# Side-chain changes in a minibinder against a Rhodobacterales nickel uptake protein

A site built mostly from β-strands, with aromatic and aliphatic side chains among charged ones, poses a double problem: a binder must cover nonpolar surface without stranding polar groups away from water. Here the target is a sequence from the nickel uptake substrate-specific transmembrane region of Rhodobacterales, and the binder is a helical protein of 90 residues.

Target sequence: MTRAGFLSGLALAIAVAASPAAAHRLNVFAFVEDGQVVVEAKFSTGRLPVAGEVRVYDAAGEQIQTLDLGETGTMMFPLDPSYATGLTIEVEASEGHEDYWILSPDDIAKGAAE

Starting binder: SWYRRFKSQGVTDEQFEQFITAYENGDDEAFDATFVEVMKEKFEGFGVTDPAEVEAQAQSMVGISAVFYDEMPEVAEEFRAEQAKKAAAQ

Computed backbone of the complex, before any changes:
Amino acid sequence: MTRAGFLSGLALAIAVAASPAAAHRLNVFAFVEDGQVVVEAKFSTGRLPVAGEVRVYDAAGEQIQTLDLGETGTMMFPLDPSYATGLTIEVEASEGHEDYWILSPDDIAKGAAE
Amino acid sequence: SWYRRFKSQGVTDEQFEQFITAYENGDDEAFDATFVEVMKEKFEGFGVTDPAEVEAQAQSMVGISAVFYDEMPEVAEEFRAEQAKKAAAQ
Repeated sequence: MTRAGFLSGLALAIAVAASPAAAHRLNVFAFVEDGQVVVEAKFSTGRLPVAGEVRVYDAAGEQIQTLDLGETGTMMFPLDPSYATGLTIEVEASEGHEDYWILSPDDIAKGAAE
Repeated sequence: SWYRRFKSQGVTDEQFEQFITAYENGDDEAFDATFVEVMKEKFEGFGVTDPAEVEAQAQSMVGISAVFYDEMPEVAEEFRAEQAKKAAAQ
């Protein structure tokens, strides 16, 4: 299954070749808590990715961070006032699967207030 | 708590009721429709204005509804506890 990129400023087409027969899908979720952006990734099988990359894009579609996913399927990075207009968070597991989540301005504002 | 995390994503009390009801009835179509509704609102808040693009982007993420589905027992318990507290406070 091919995913098209969103935001006109993001030239990268996010294309994930889903393999239905393998039933492997990377599920990505993110939220703001305690001044941190928390990123969680888990394969549809319940297994955690043990290596990968987290790519953070701002609302203009510019990649503003590239971070290590780590070995536990969860990582976090500090919230910054410049993120107030929204973030796209893309995760690519070293096994070649990738997916993304978005945090709208409201999501960030609600999480920052906590 | 997963209830608080979903609430932080803009899920309303009505949408929580829709998720929980669909989950308990085994109605996967209704569950995913509610998830798509949440994602459409999120993309609109992100600035996507073309209704066809909003729909397409939200639908492209429907596979992630499994994250919400897997946590529904905990979410339902906490949501109902919160609703009971609100009723008792009135």

All structures and effects are computed rather than measured, each effect by comparing how well two modelled interfaces score. Each variant is made from the baseline, the best design up to that point. Changed residues always belong to the binder.

## 1. Position 9

With glutamate in place of Gln9, in helix 1, predicted affinity decreases. The glutamine rests against target Phe29 and Trp101 and hydrogen-bonds to Trp101 and the backbone of Ala30. The variant has no reliable pose. Glutamate is similar in shape, but its charge and inability to donate a hydrogen bond probably suit this spot poorly.

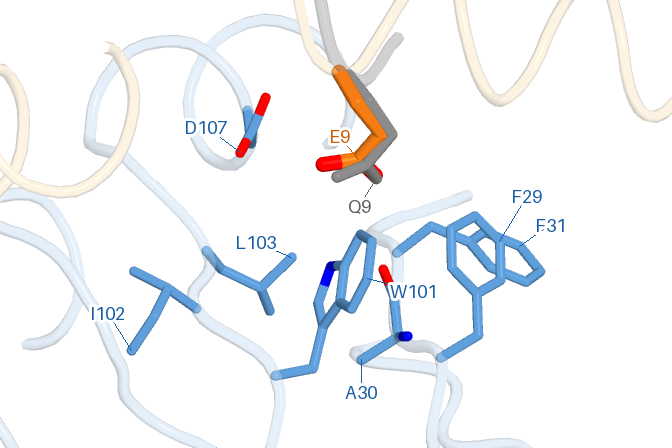
Glutamate in place of Gln9 near target Phe29, Ala30 and Trp101, with the old side chain gray, the new one orange and target residues blue. The close-ups each come from a single predicted structure, whose polar contacts are dashed; a bond that most other predictions lack is treated as absent in the text.

## 2. Position 46

Methionine in place of Phe46, in helix 3, greatly increases predicted affinity. The ring touches target Leu7, Gly86, Leu87 and Ile102 through Ser104, whereas methionine keeps only Gly86 and Ser104. Binder Met39 gains contact with target Ile102, and binder Arg4 loses its salt bridge to Glu114. The contacts do not readily explain the gain, though a flexible chain may let the helix settle better. This variant becomes the baseline.

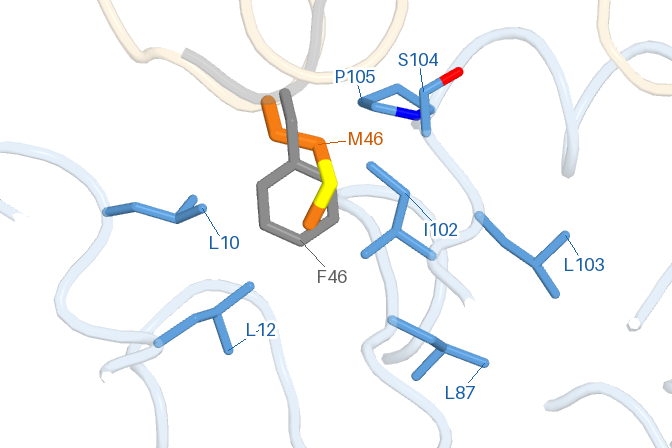
Methionine in place of Phe46, with target Leu87, Ile102 and Ser104.

## 3. Position 68

Predicted affinity decreases sharply with alanine in place of Phe68, in helix 4. The phenylalanine lies against target Trp101, and without it the binder cannot be placed with confidence. A methyl group presumably leaves too much of the indole uncovered.

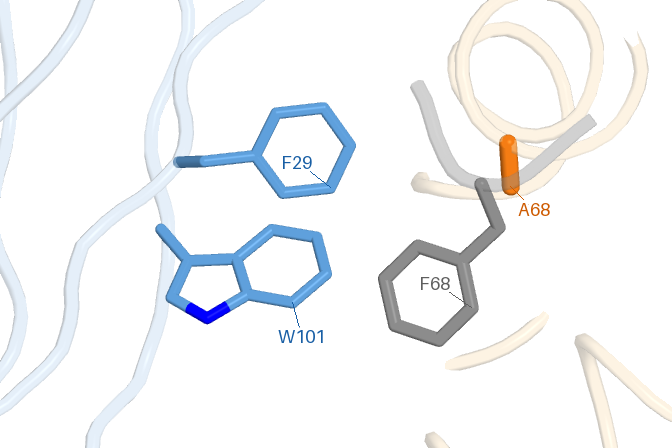
Alanine in place of Phe68, with target Phe29 and Trp101.

## 4. Position 5

Phenylalanine in place of Arg5, in helix 1, causes a large decrease in predicted affinity. Arginine lies along target Phe29 and Phe31 and forms a salt bridge with Glu40. The variant's pose is uncertain, but a rigid ring cannot reproduce that combination of flexible stem and charged tip.

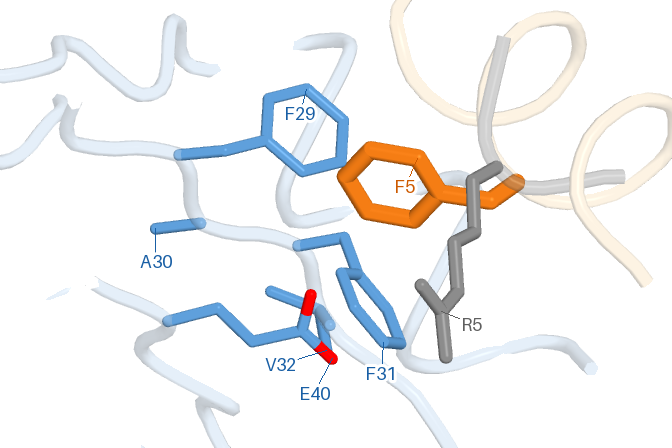
Phenylalanine in place of Arg5, overlaid on the earlier pose, with target Phe29, Phe31 and Glu40.

## 5. Position 8

With arginine in place of Ser8, also in helix 1, predicted affinity decreases. Serine only grazes target Phe31 and Asp107. Arginine reaches Lys110 and Gly111, hydrogen-bonds to the Val32 backbone and pairs with Glu114. However, binder Arg5 and Ile64 lose target Phe29 and Val28, respectively, so the new contacts may come at the expense of packing on the strands.

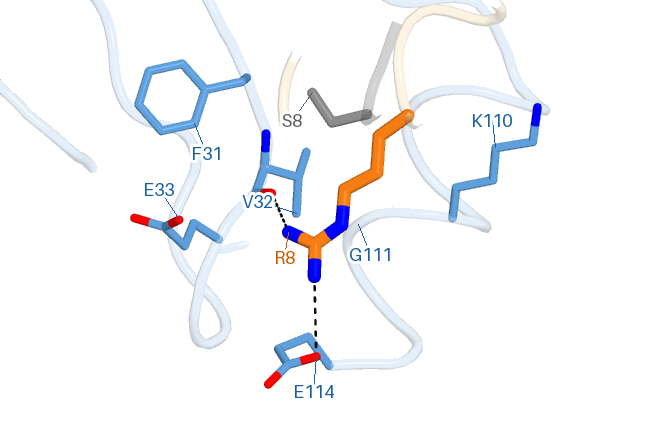
Arginine in place of Ser8, with target Val32, Lys110, Gly111 and Glu114.

## 6. Position 64

Leucine in place of Ile64, in helix 4, brings a large increase in predicted affinity. Isoleucine touches target Asn27 and Val28, while leucine spans Asn27, Asp99 and Trp101. Branching farther from the backbone seems to help it bridge the two strands, although binder Met39 loses target Ile102. The change is carried forward.

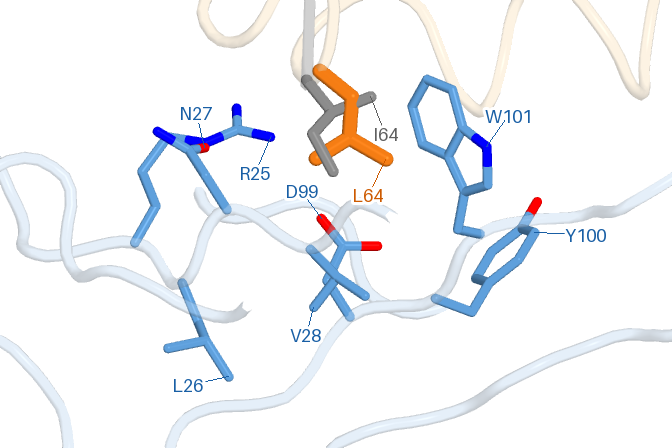
Leucine in place of Ile64, the old binder overlaid on the new pose, with target Asn27, Val28, Asp99 and Trp101.

## 7. Positions 31 and 46

Isoleucine in place of binder Phe31 and valine in place of Met46, both in helix 3, together decrease predicted affinity steeply. No dependable pose remains. Valine may be too short to reach target Gly86 and Ser104 as methionine does. Binder Phe31 has no steady target contact but could support the fold, so either change may be responsible.

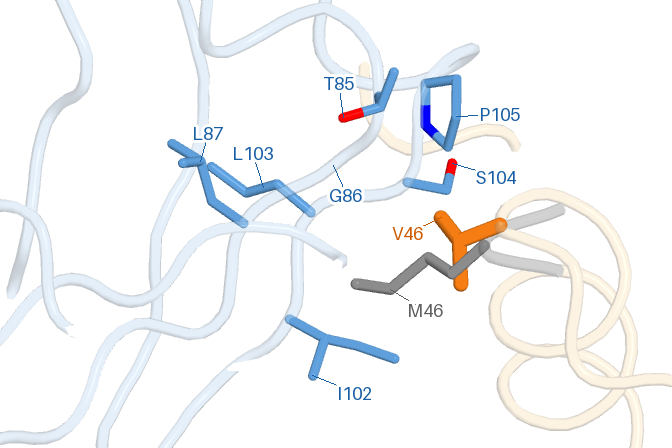
Valine in place of Met46, overlaid on the earlier pose, with target Gly86 and Ser104.

## 8. Position 35

Predicted affinity decreases greatly with leucine in place of Phe35, in helix 3. This ring also contacts target Trp101, and the variant lacks a well-defined pose. Because leucine is nonpolar too, the size or flat face of phenylalanine appears to matter.

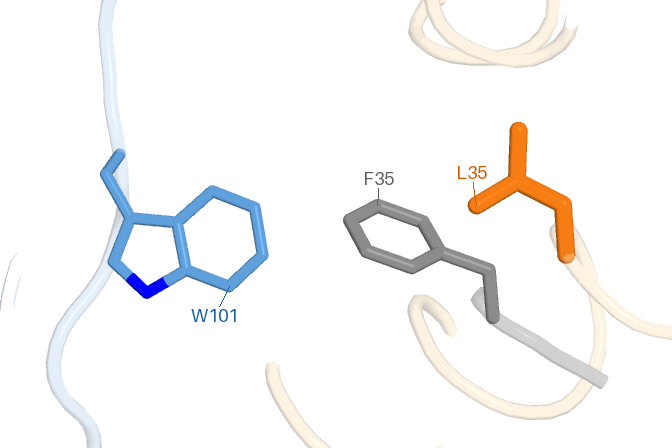
Leucine in place of Phe35, with target Trp101.

## 9. Positions 9 and 70

Combining leucine in place of Gln9 with asparagine in place of Asp70 gives a large decrease in predicted affinity. The binding mode becomes uncertain. Leucine cannot make glutamine's hydrogen bonds to target Ala30 and Trp101, a plausible cause. Asp70, in helix 4, has no lasting target contact, but its contribution is not isolated.

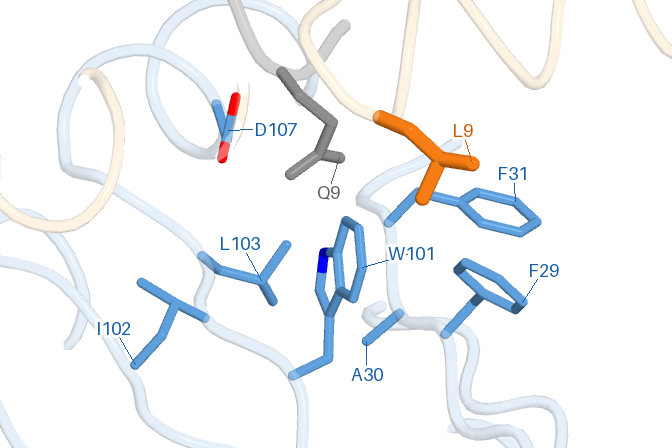
Leucine in place of Gln9, with target Phe29, Ala30 and Trp101.

## 10. Positions 57 and 71

With lysine in place of Gln57 and arginine in place of Glu71, both in helix 4, predicted affinity increases. Gln57 brushes target Tyr100, while neither Lys57 nor Glu71 makes steady contact. Arg71 sits near the like charge of target Lys42. Elsewhere, binder Arg5 switches its salt bridge from target Glu40 to Glu33 and leaves Phe29, binder Met39 regains Ile102, and binder Lys42 loses Ser104. The new side chains' contacts do not explain the gain, though added positive charge may suit the target's acidic residues. Both changes join the baseline.

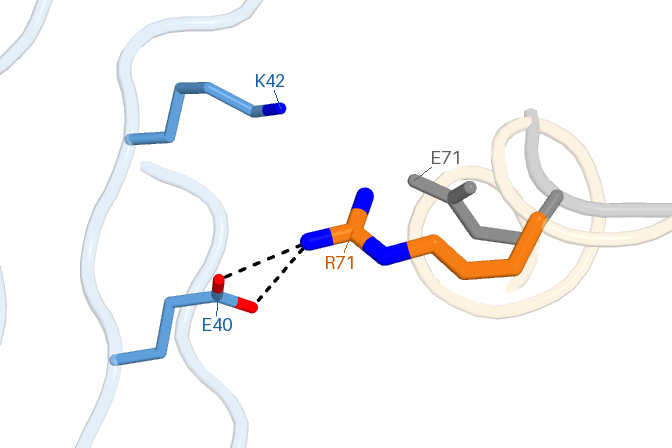
Arginine in place of Glu71, with target Glu40 and Lys42.

## 11. Position 46

Aspartate in place of Met46 sharply decreases predicted affinity. Methionine's contact with target Gly86 and Ser104 gives way to glancing approaches to Thr85, Ser104 and Pro105, and binder Leu64 loses target Asp99. A short carboxylate probably neither fills the space nor finds a partner.

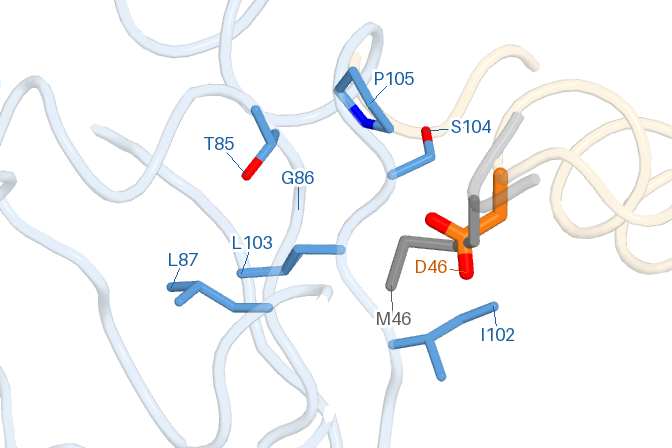
Aspartate in place of Met46, with target Thr85, Gly86, Ser104 and Pro105.

## 12. Positions 9 and 71

A large decrease in predicted affinity follows methionine in place of Gln9 together with histidine in place of Arg71. No pose is trustworthy. Methionine has roughly glutamine's reach but lacks the amide that bonds to target Ala30 and Trp101. Histidine should ease any repulsion from target Lys42, though the two effects cannot be separated.

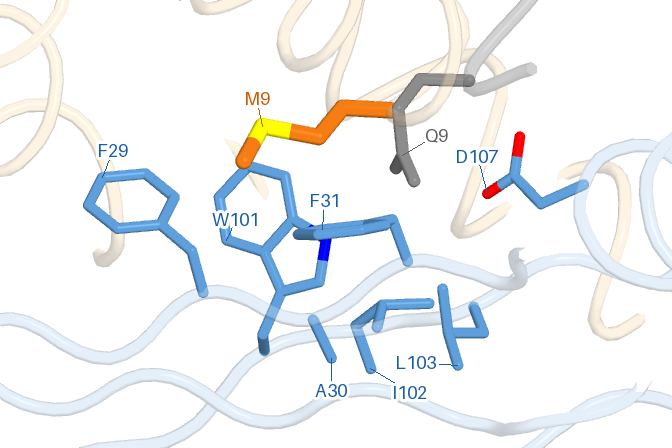
Methionine in place of Gln9, with target Phe29, Ala30 and Trp101.

## 13. Positions 46 and 66

Predicted affinity decreases with isoleucine in place of Met46 and threonine in place of Ala66. Isoleucine keeps target Ser104 but trades Gly86 for Ile102, which binder Met39 loses, while binder Lys42 gains target Trp101. In helix 4, threonine only skims target Asn27, as alanine does. Both new residues branch at the β-carbon, which helices tolerate less well, so either could contribute.

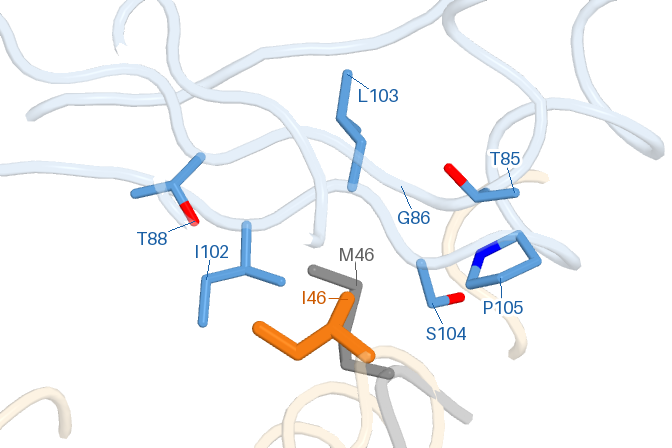
Isoleucine in place of Met46, with target Gly86, Ile102 and Ser104.

## 14. Position 64

Valine in place of Leu64 decreases predicted affinity. It retains target Trp101 but loses Asn27 and Asp99, consistent with a side chain too short to span the strands. New contacts from binder Lys42 to target Trp101 and from binder Phe68 to target Phe29 apparently do not compensate.

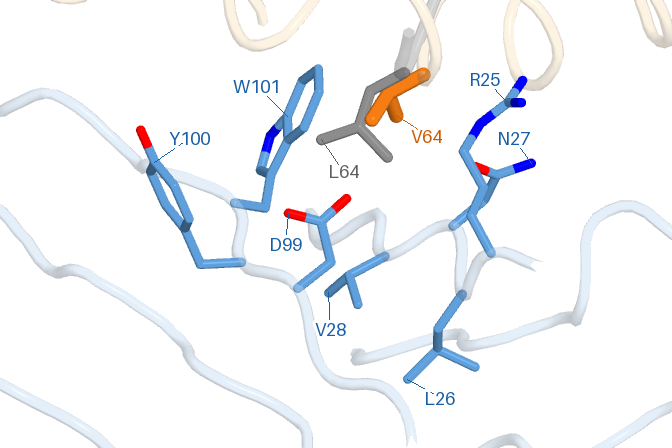
Valine in place of Leu64, with target Asn27, Asp99 and Trp101.

## 15. Positions 5 and 64

When proline in place of Arg5 accompanies glutamate in place of Leu64, predicted affinity decreases. Proline keeps target Phe31 and adds Phe29 but gives up the Glu33 salt bridge. Glutamate keeps target Asn27 and Trp101, pairs with Arg25 and hydrogen-bonds to the Val28 backbone, yet puts negative charge beside Asp99. That repulsion, the lost salt bridge or proline's effect on the helix could each outweigh the gains.

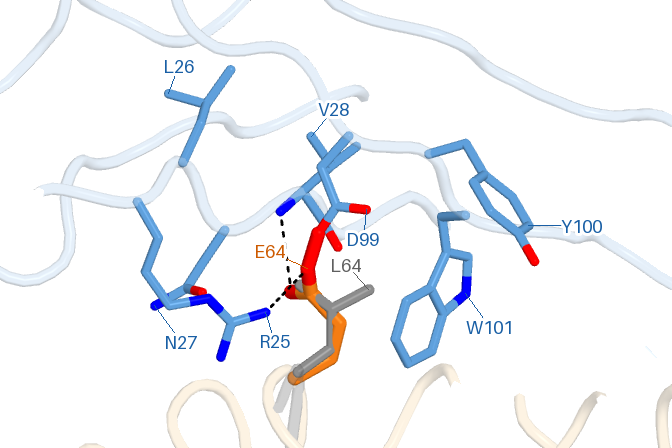
Glutamate in place of Leu64, with target Arg25, Asn27, Val28, Asp99 and Trp101.

## 16. Position 9

Asparagine in place of Gln9 leaves predicted affinity essentially unchanged. The shorter amide preserves the packing on target Phe29 and Trp101 and the hydrogen bonds to Ala30 and Trp101, and binder Met46 gains target Leu87. The amide therefore seems more important than the exact length. The baseline keeps glutamine.

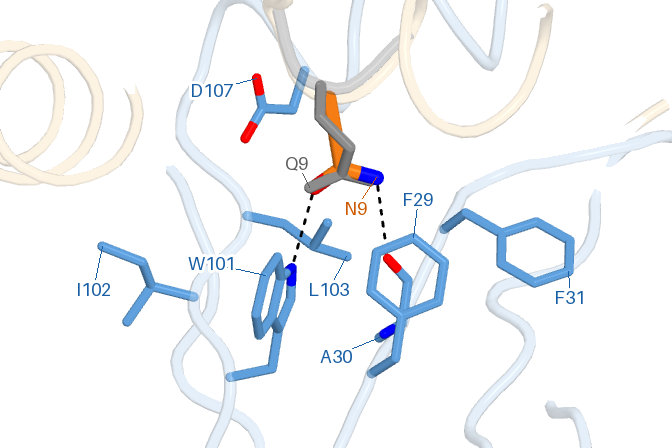
Asparagine in place of Gln9, with target Phe29, Ala30 and Trp101.

## 17. Positions 9 and 67

With alanine in place of both Gln9 and Val67, predicted affinity decreases greatly. Ala9 still touches target Phe29 but loses Trp101 and the hydrogen bonds, and Ala67, in helix 4, loses valine's contact with Phe29. Binder Met39 and Met46 also part from target Ile102 and Ser104, respectively. Scattered gains, including a hydrogen bond from binder Ser8 to target Glu114, seem insufficient. Either truncation may contribute.

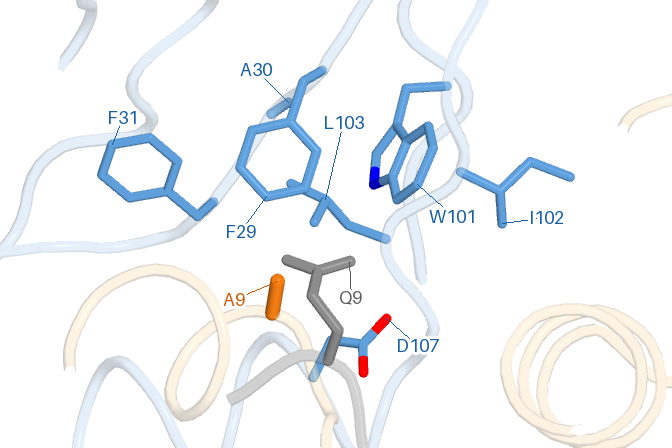
Alanine in place of Gln9, with target Phe29, Ala30 and Trp101.

## The final design and what the target favors

The best design overall is variant 10, which carries Met46, Lys57, Leu64 and Arg71. Its modelled interface is confident, and its predicted affinity is far above that of the starting binder.

Final binder: SWYRRFKSQGVTDEQFEQFITAYENGDDEAFDATFVEVMKEKFEGMGVTDPAEVEAKAQSMVGLSAVFYDRMPEVAEEFRAEQAKKAAAQ

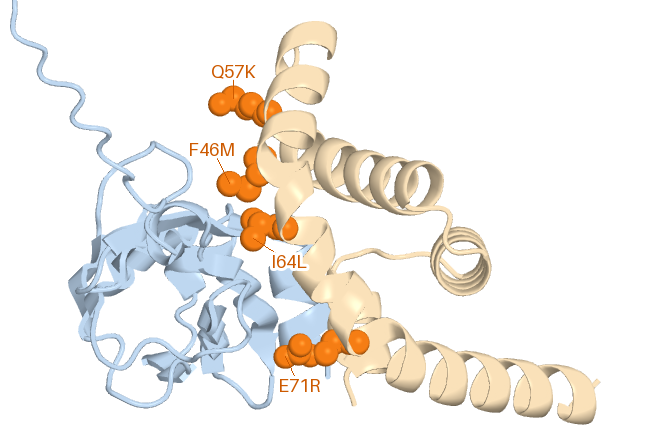
The final complex, with the target pale blue, the binder pale orange and side chains that differ from the start as orange spheres.

The predictions favor a binder that surrounds target Trp101 and covers Phe29. Phenylalanine is preferred at binder positions 35 and 68, leucine at 64 to span target Asn27, Asp99 and Trp101, and a neutral amide at 9 to hydrogen-bond with Trp101 and the Ala30 backbone. Binder Trp2, Phe6, Met39, Phe43, Met61 and Val67 complete the packing, though none is tested alone.

Toward the edges, the predictions favor methionine at 46 and arginine at 5, near target Glu33 and Glu40. Lys57 and Arg71 are supported only as a pair. The models disfavor carboxylates at 9 and 46, smaller side chains at 35, 64 and 68, phenylalanine at 5 or 46, and arginine at 8, whose added contacts coincide with lost packing on the strands.